# Substitutions at the interface between a nanobody and a Treponema parvum cation transporter

The binder covered a surface made of one face of a helix, the loop after it and an adjoining strand, where a small hydrophobic patch lay among charged side chains. The target was a cation transporter from Treponema parvum, possibly a single domain of it, and the binder was a nanobody (VHH). All structures and effects on binding were predicted by a model rather than measured.

Target sequence: MQINYFPGRIRLRDRILRDEDIRQAAMDVAAKLGRIRSVSYNERTGSVLLEYDAKSVDMEKISSLFPLAAKLNAKASFYTENKKGEIIALIAKIGRKIDGWANDCGKS

Starting nanobody sequence: EVQLVESGGGLVQAGGSLGLSCSASGLTGSPFAMGWYRQAPGKQREFVARIFSRGIPNYADTVKGRFTISRDNAKNTVYLQMNSLKPEDTAVYYCSSLDYSGREYWGQGTLVTVSS

This is the structural model for those sequences.
Amino acid sequence: MQINYFPGRIRLRDRILRDEDIRQAAMDVAAKLGRIRSVSYNERTGSVLLEYDAKSVDMEKISSLFPLAAKLNAKASFYTENKKGEIIALIAKIGRKIDGWANDCGKS
Amino acid sequence: EVQLVESGGGLVQAGGSLGLSCSASGLTGSPFAMGWYRQAPGKQREFVARIFSRGIPNYADTVKGRFTISRDNAKNTVYLQMNSLKPEDTAVYYCSSLDYSGREYWGQGTLVTVSS
Repeated sequence: MQINYFPGRIRLRDRILRDEDIRQAAMDVAAKLGRIRSVSYNERTGSVLLEYDAKSVDMEKISSLFPLAAKLNAKASFYTENKKGEIIALIAKIGRKIDGWANDCGKS
Repeated sequence: EVQLVESGGGLVQAGGSLGLSCSASGLTGSPFAMGWYRQAPGKQREFVARIFSRGIPNYADTVKGRFTISRDNAKNTVYLQMNSLKPEDTAVYYCSSLDYSGREYWGQGTLVTVSS
């Protein structure tokens, strides 16, 4: 999986994103990262581009997702249809980690 | 096929409140996001509010604290509660729906006029 990001923009590219269930799970998690201004999807390349309001994105908190994102990328590289459930479960785990940021925000 | 129908627009005095609704039909699945944009005469269409399938709302800075967006997923309906209205809120308000393939659908708009 190829992941490119700049302040306010994330591009995900992998053929597994052609699967509607995987794409929906990924986009629902991406909606948690900041205020989305636009989304585009290219079916030919399996590419999702998400544009955010750059001020709404906390890059330090996003960097804490790197271990899970790396695990997701590794599983996507060896994807077979019988691993679809594992991929969706890992995407959901990333979403729950992001949800935990709101609970931590009130203490620090 | 896909139709978005806004309702609830009208004339209201400054400081007043107004509720908008938008019903979507012809969708093949639950949309990724539904929301509202507005266009005042002589101005570009601007973002007002959006709510995602998981209920996460986003607001333009100019409406935060005054407007509340909500969504009924079973009805594919989105609502915009507008409080503390100002004359600069006068615009045609458009409903939008965004699917998981990035396709965007628009309603015809409903006029909101806020008199001073």

Residues were numbered sequentially along each chain, not by an antibody scheme. In the starting design, which served as the first lead, binder residues F32, F52 and L98 covered the patch formed by target M27, A31, I36 and V39. Binder S53, R54 and Y100 gathered around D28 on the target helix, while binder N58, D61 and K64 lay near R35 in the target loop.

(1) I56->D, in CDR2, was predicted to bind far more weakly than the starting design. The isoleucine had rested against target K32, whereas the aspartate made no lasting contact. An acid might seem a natural partner for lysine, but this position probably relied on nonpolar contact with the lysine's hydrocarbon stem.

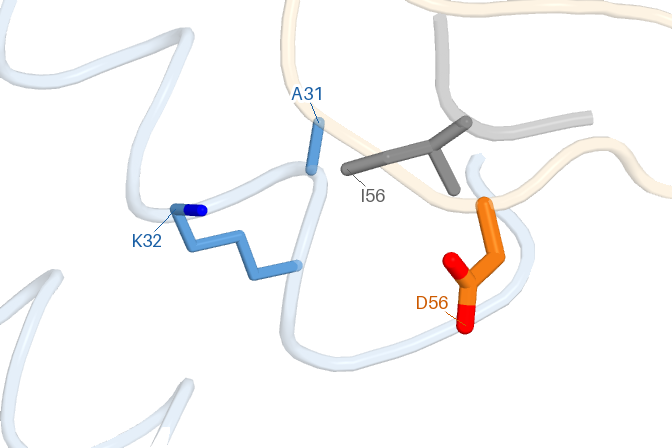
I56->D with target A31 and K32, showing the old side chain in gray, the new one in orange and target residues in blue. Each close-up shows one of several predicted models, with close polar atoms joined by dashes; the description keeps to bonds found in a majority of the models.

(2) The CDR1 substitution F32->L ranked far worse than the current lead. F32 had bridged target M27 and A31 in the helix, I36 in the loop and V39 in the strand. With leucine, the model could not place the nanobody reliably, suggesting that a smaller hydrophobic group could not fill the space of the ring.

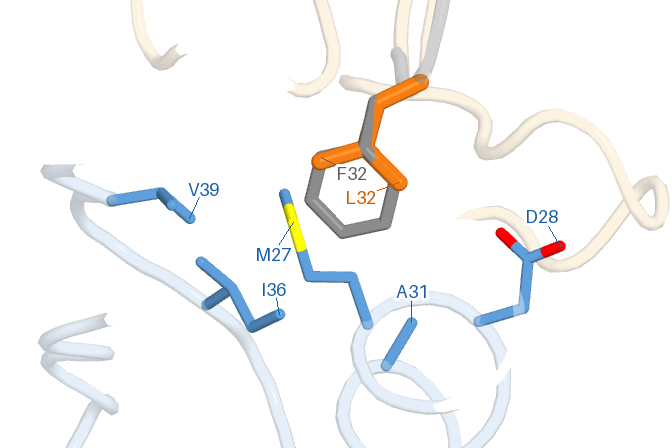
F32->L laid onto the earlier design's pose, with target M27, D28, A31, I36 and V39.

(3) With S53->Y in CDR2, predicted binding was essentially unchanged, and the current lead was kept. The serine's hydrogen bond to target D28 gave way to a glancing contact with the same residue. That bond appeared dispensable, perhaps because other binder residues also engaged D28.

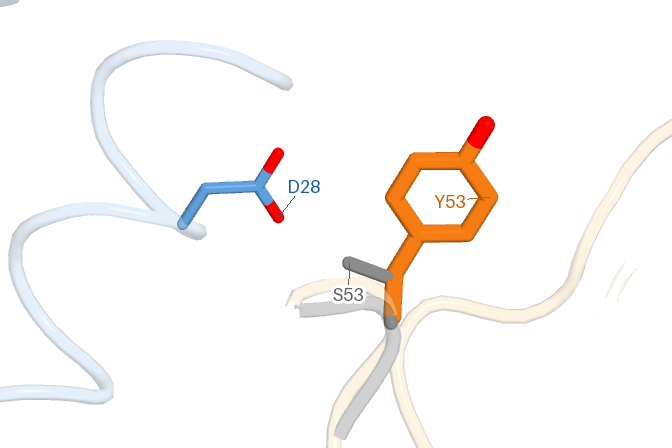
S53->Y beside target D28.

(4) Y100->R, in CDR3, made the design much less likely to bind, by the model. The tyrosine had lain along target Q24, M27 and D28, forming one hydrogen bond to D28 and another, involving backbone, to R23. Arginine could in principle pair with D28, but no dependable binding geometry emerged, possibly because the ring's broad contact with the helix was lost.

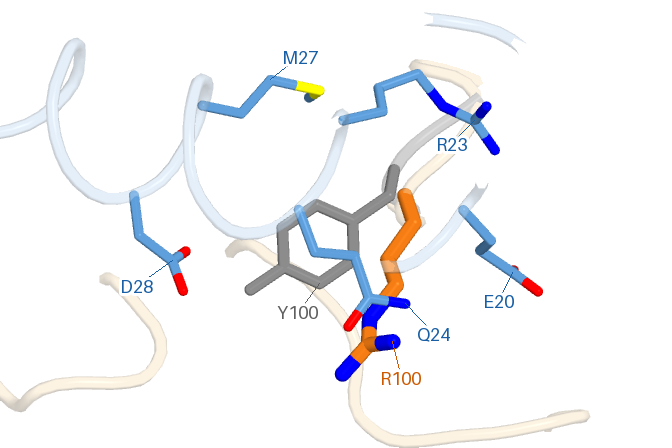
Y100->R laid onto the earlier design's pose, with target E20, R23, Q24, M27 and D28.

(5) L98->E, also in CDR3, was expected to hurt binding severely. The leucine had sat against target V39, and the glutamate design had no well-defined position on the target. Burying a carboxylate against valine would cost it its water without supplying a polar partner, a likely reason for the result.

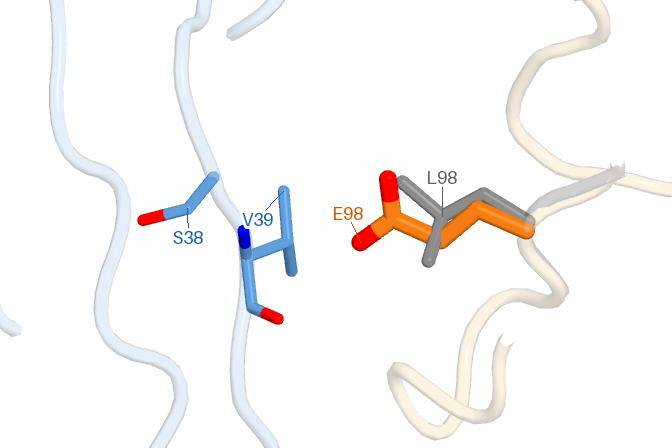
L98->E laid onto the earlier design's pose, with target S38 and V39.

(6) The design carrying R50->G in CDR2 ranked far below the current lead. R50 had donated a hydrogen bond to the backbone of target I36, and without it the predicted complex became uncertain. Glycine both removed the donor and made the chain more flexible, and either could have contributed.

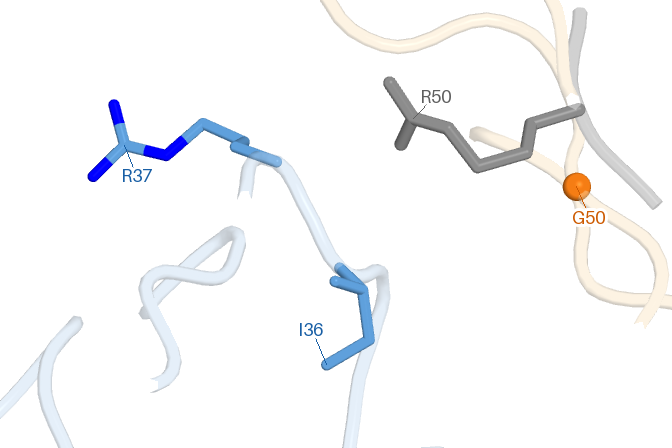
R50->G near target I36 and R37.

(7) For F52->H, in CDR2, the model predicted much weaker binding. The phenylalanine had covered target A31 and I36, while the histidine design could not be docked with confidence. Histidine retained a flat ring, but one presumably too small and polar for this patch.

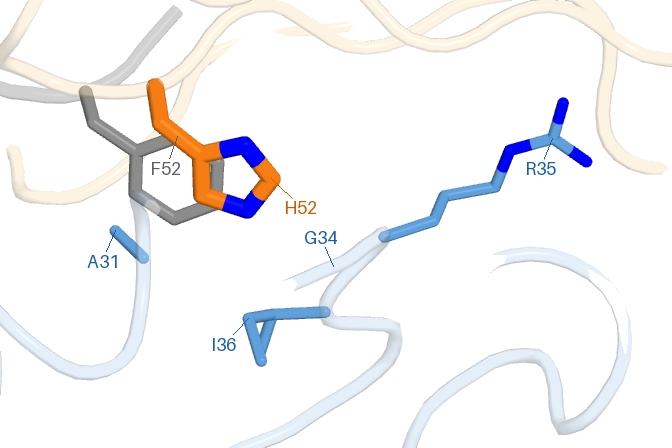
F52->H with target A31, G34, R35 and I36.

(8) Y100->H ranked much worse than the current lead. In place of the tyrosine's contacts with target R23, Q24, M27 and D28, there was no trustworthy arrangement to inspect. Together with the arginine design, this suggested that hydrogen-bonding ability was insufficient without tyrosine's size and shape.

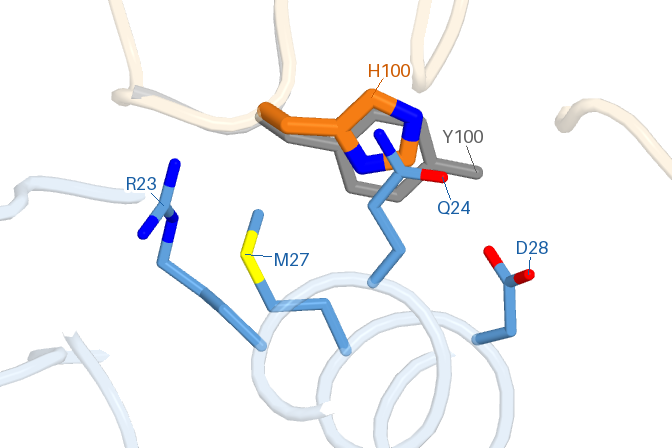
Y100->H laid onto the earlier design's pose, with target R23, Q24, M27 and D28.

(9) N58->E, in CDR2, was predicted to weaken binding greatly. Like the asparagine, the glutamate lay against target R35, but it formed no salt bridge. In the binder framework, F47 gained a contact with R35, and K64 no longer held its positive charge near that residue. These changes looked harmless or favorable, so the contacts did not explain the outcome.

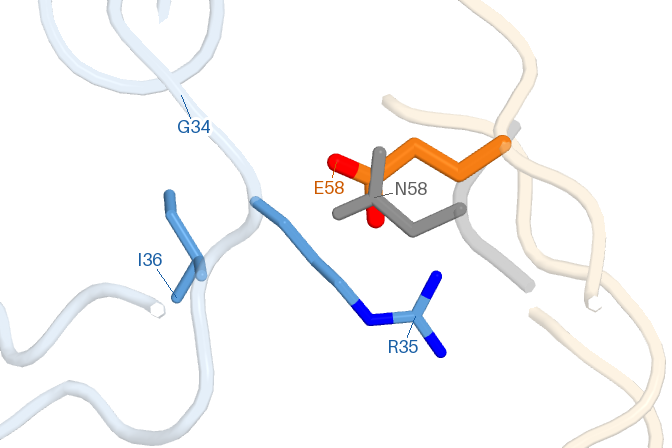
N58->E with target G34, R35 and I36.

(10) N58->K left the design far less likely to bind, by the model. The neutral asparagine had touched target R35, whereas the lysine design found no reliable placement. Repulsion from R35 was plausible, but charge alone could not account for this position, since glutamate had also fared poorly.

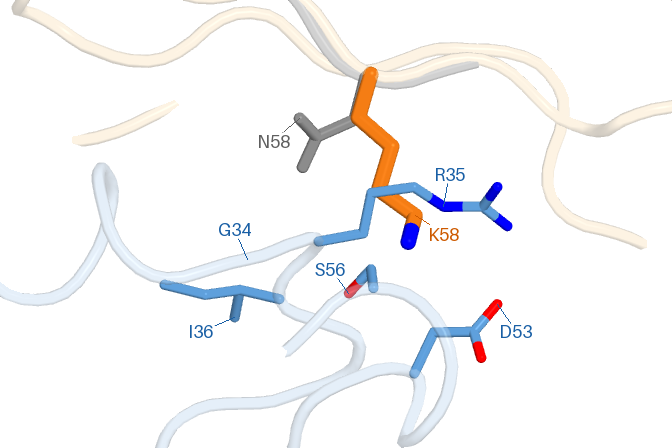
N58->K laid onto the earlier design's pose, with target G34, R35, I36, D53 and S56.

(11) N58->V also ranked far worse than the current lead. Valine replaced the amide beside target R35 with a branched hydrocarbon of similar size, and the model was unsure how the proteins met. Keeping the side chain small and uncharged was apparently not enough.

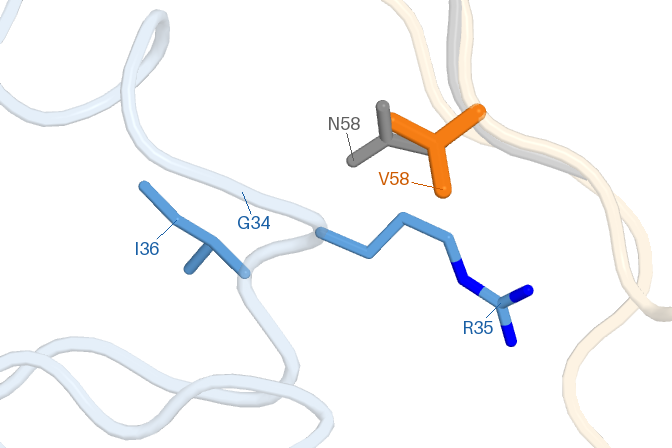
N58->V laid onto the earlier design's pose, with target G34, R35 and I36.

(12) With N58->I, binding was expected to suffer greatly. Isoleucine offered more nonpolar surface to the stem of target R35, yet no convincing complex resulted. Acidic, basic and hydrophobic replacements had all ranked poorly, pointing to a need for asparagine's particular shape or polarity that its contact with R35 did not reveal.

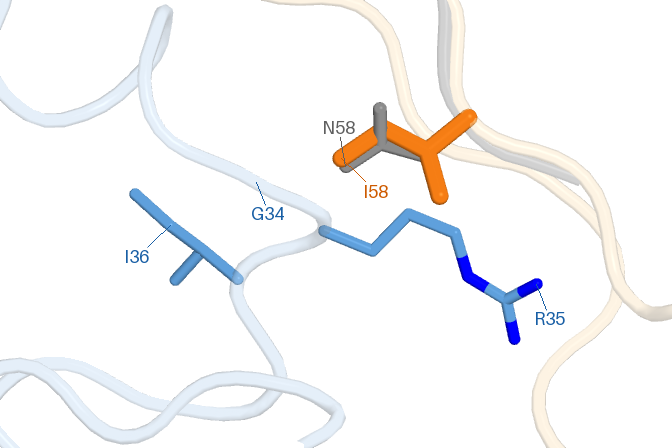
N58->I laid onto the earlier design's pose, with target G34, R35 and I36.

(13) D99->E, in CDR3, was predicted to bind much more weakly. The aspartate had only grazed target M27, and the glutamate made no persistent contact, a difference too small to explain the effect. D99 may instead have shaped the loop that presented its neighbors L98 and Y100.

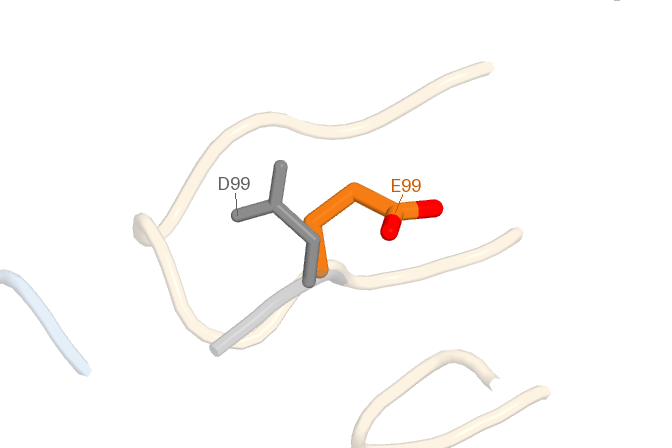
D99->E, with no target residue close enough to be drawn.

(14) G29->R, in CDR1, was predicted to bind more tightly, and this design became the current lead. The glycine had made no stable contact. The arginine lay against target E20, formed salt bridges with E20 and D21, and hydrogen-bonded to Q24. The gain probably came from extending the interface to an acidic stretch of the helix without giving up an existing side-chain contact.

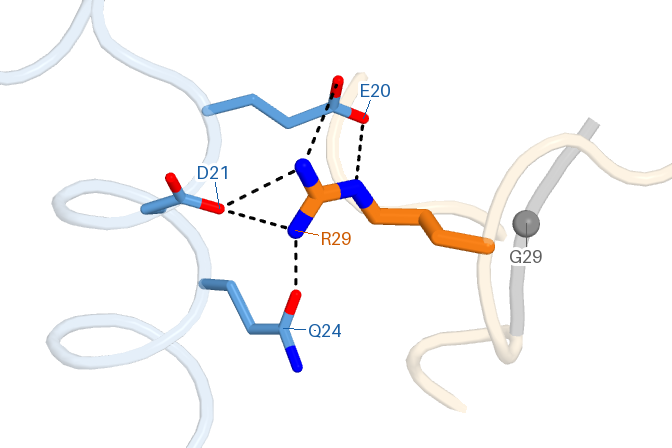
G29->R with target E20, D21 and Q24.

(15) R29->Y, made in the new lead, ranked far worse than it, so arginine was retained. The tyrosine merely brushed target E20 and Q24, and the salt bridges and hydrogen bond were gone. This supported the view that positive charge and reach, more than bulk, suited the position.

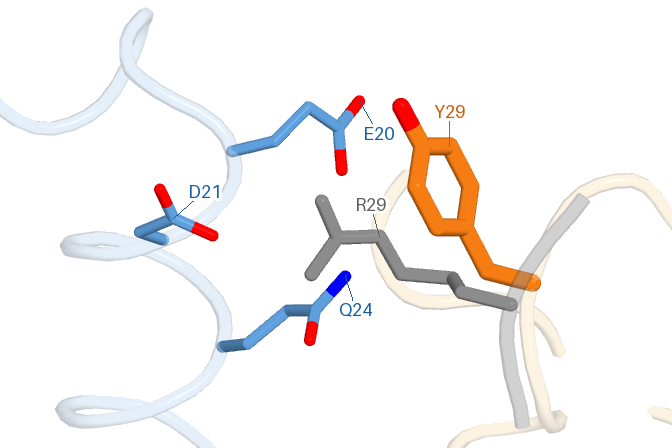
R29->Y with target E20, D21 and Q24.

(16) R54->L, in CDR2, made binding more likely, by the model, and was carried forward alongside R29. Binder R54 had formed a salt bridge with target D28 in the starting design, but in the R29 lead it simply rested on D28, with its charge close to target K32. Leucine preserved the contact with D28 and plausibly helped by removing that repulsion.

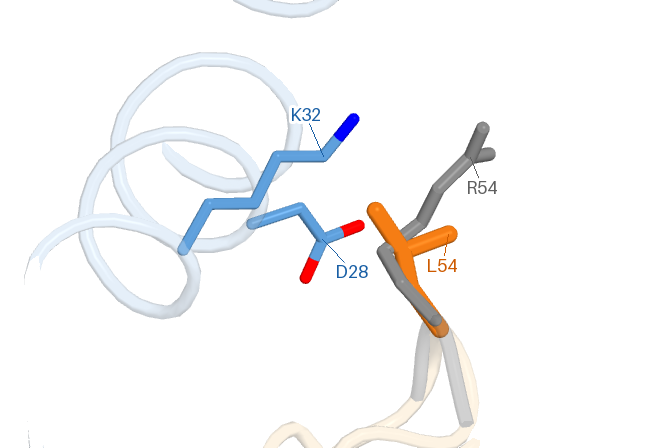
R54->L with target D28 and K32.

(17) R50->D was expected to hurt binding greatly relative to the current lead, and was not adopted. The arginine had still been hydrogen-bonded to the backbone of target I36, while the aspartate design could not be positioned with any certainty. Neither aspartate nor glycine could supply a long side-chain donor, which may explain why both ranked so poorly.

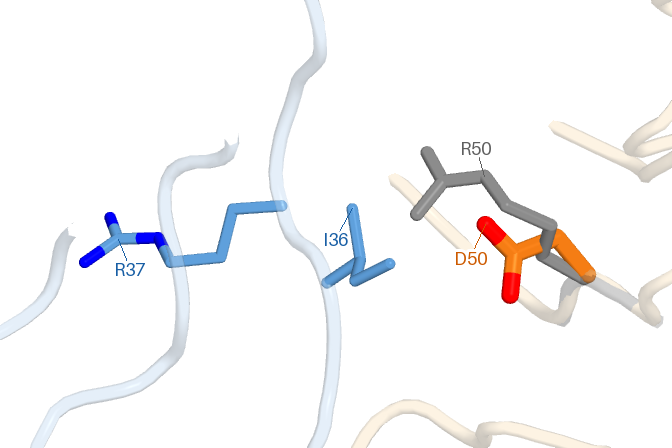
R50->D laid onto the earlier design's pose, with target I36 and R37.

The best design overall combined G29->R and R54->L. It ranked far better than the starting nanobody, and its interface was predicted with confidence.

Final nanobody sequence: EVQLVESGGGLVQAGGSLGLSCSASGLTRSPFAMGWYRQAPGKQREFVARIFSLGIPNYADTVKGRFTISRDNAKNTVYLQMNSLKPEDTAVYYCSSLDYSGREYWGQGTLVTVSS

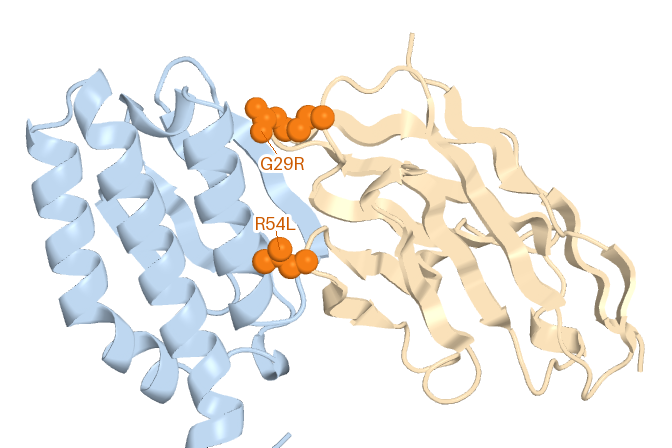
The whole final complex, with the target in pale blue, the binder in pale orange and the side chains from G29->R and R54->L as orange spheres.

Most of the original contacts persisted in this model. In addition, binder Y59 made a backbone hydrogen bond with target R35, binder S101 hydrogen-bonded to target R23, and binder I56 reached target A31. The initial salt bridge between binder D61 and target R35 was no longer seen. None of these shifts was tested separately.

Taken together, the predictions favored a binder that covered target M27, A31, I36 and V39 with large nonpolar side chains: phenylalanine at positions 32 and 52 and leucine at 98. Around this core they favored tyrosine at 100 along the helix, isoleucine at 56 against target K32, arginine at 50 to reach the loop backbone, and asparagine at 58 beside target R35. Aspartate at 99 was preferred to glutamate despite little direct contact, whereas position 53 accepted either serine or tyrosine.

The preferred charge varied along the target helix, with arginine suiting binder position 29, opposite E20 and D21, and neutral leucine suiting position 54, near K32. The predictions argued against shrinking the core aromatics, putting polar or charged groups on nonpolar contacts, and assuming that an acid would help merely because a basic target residue lay nearby.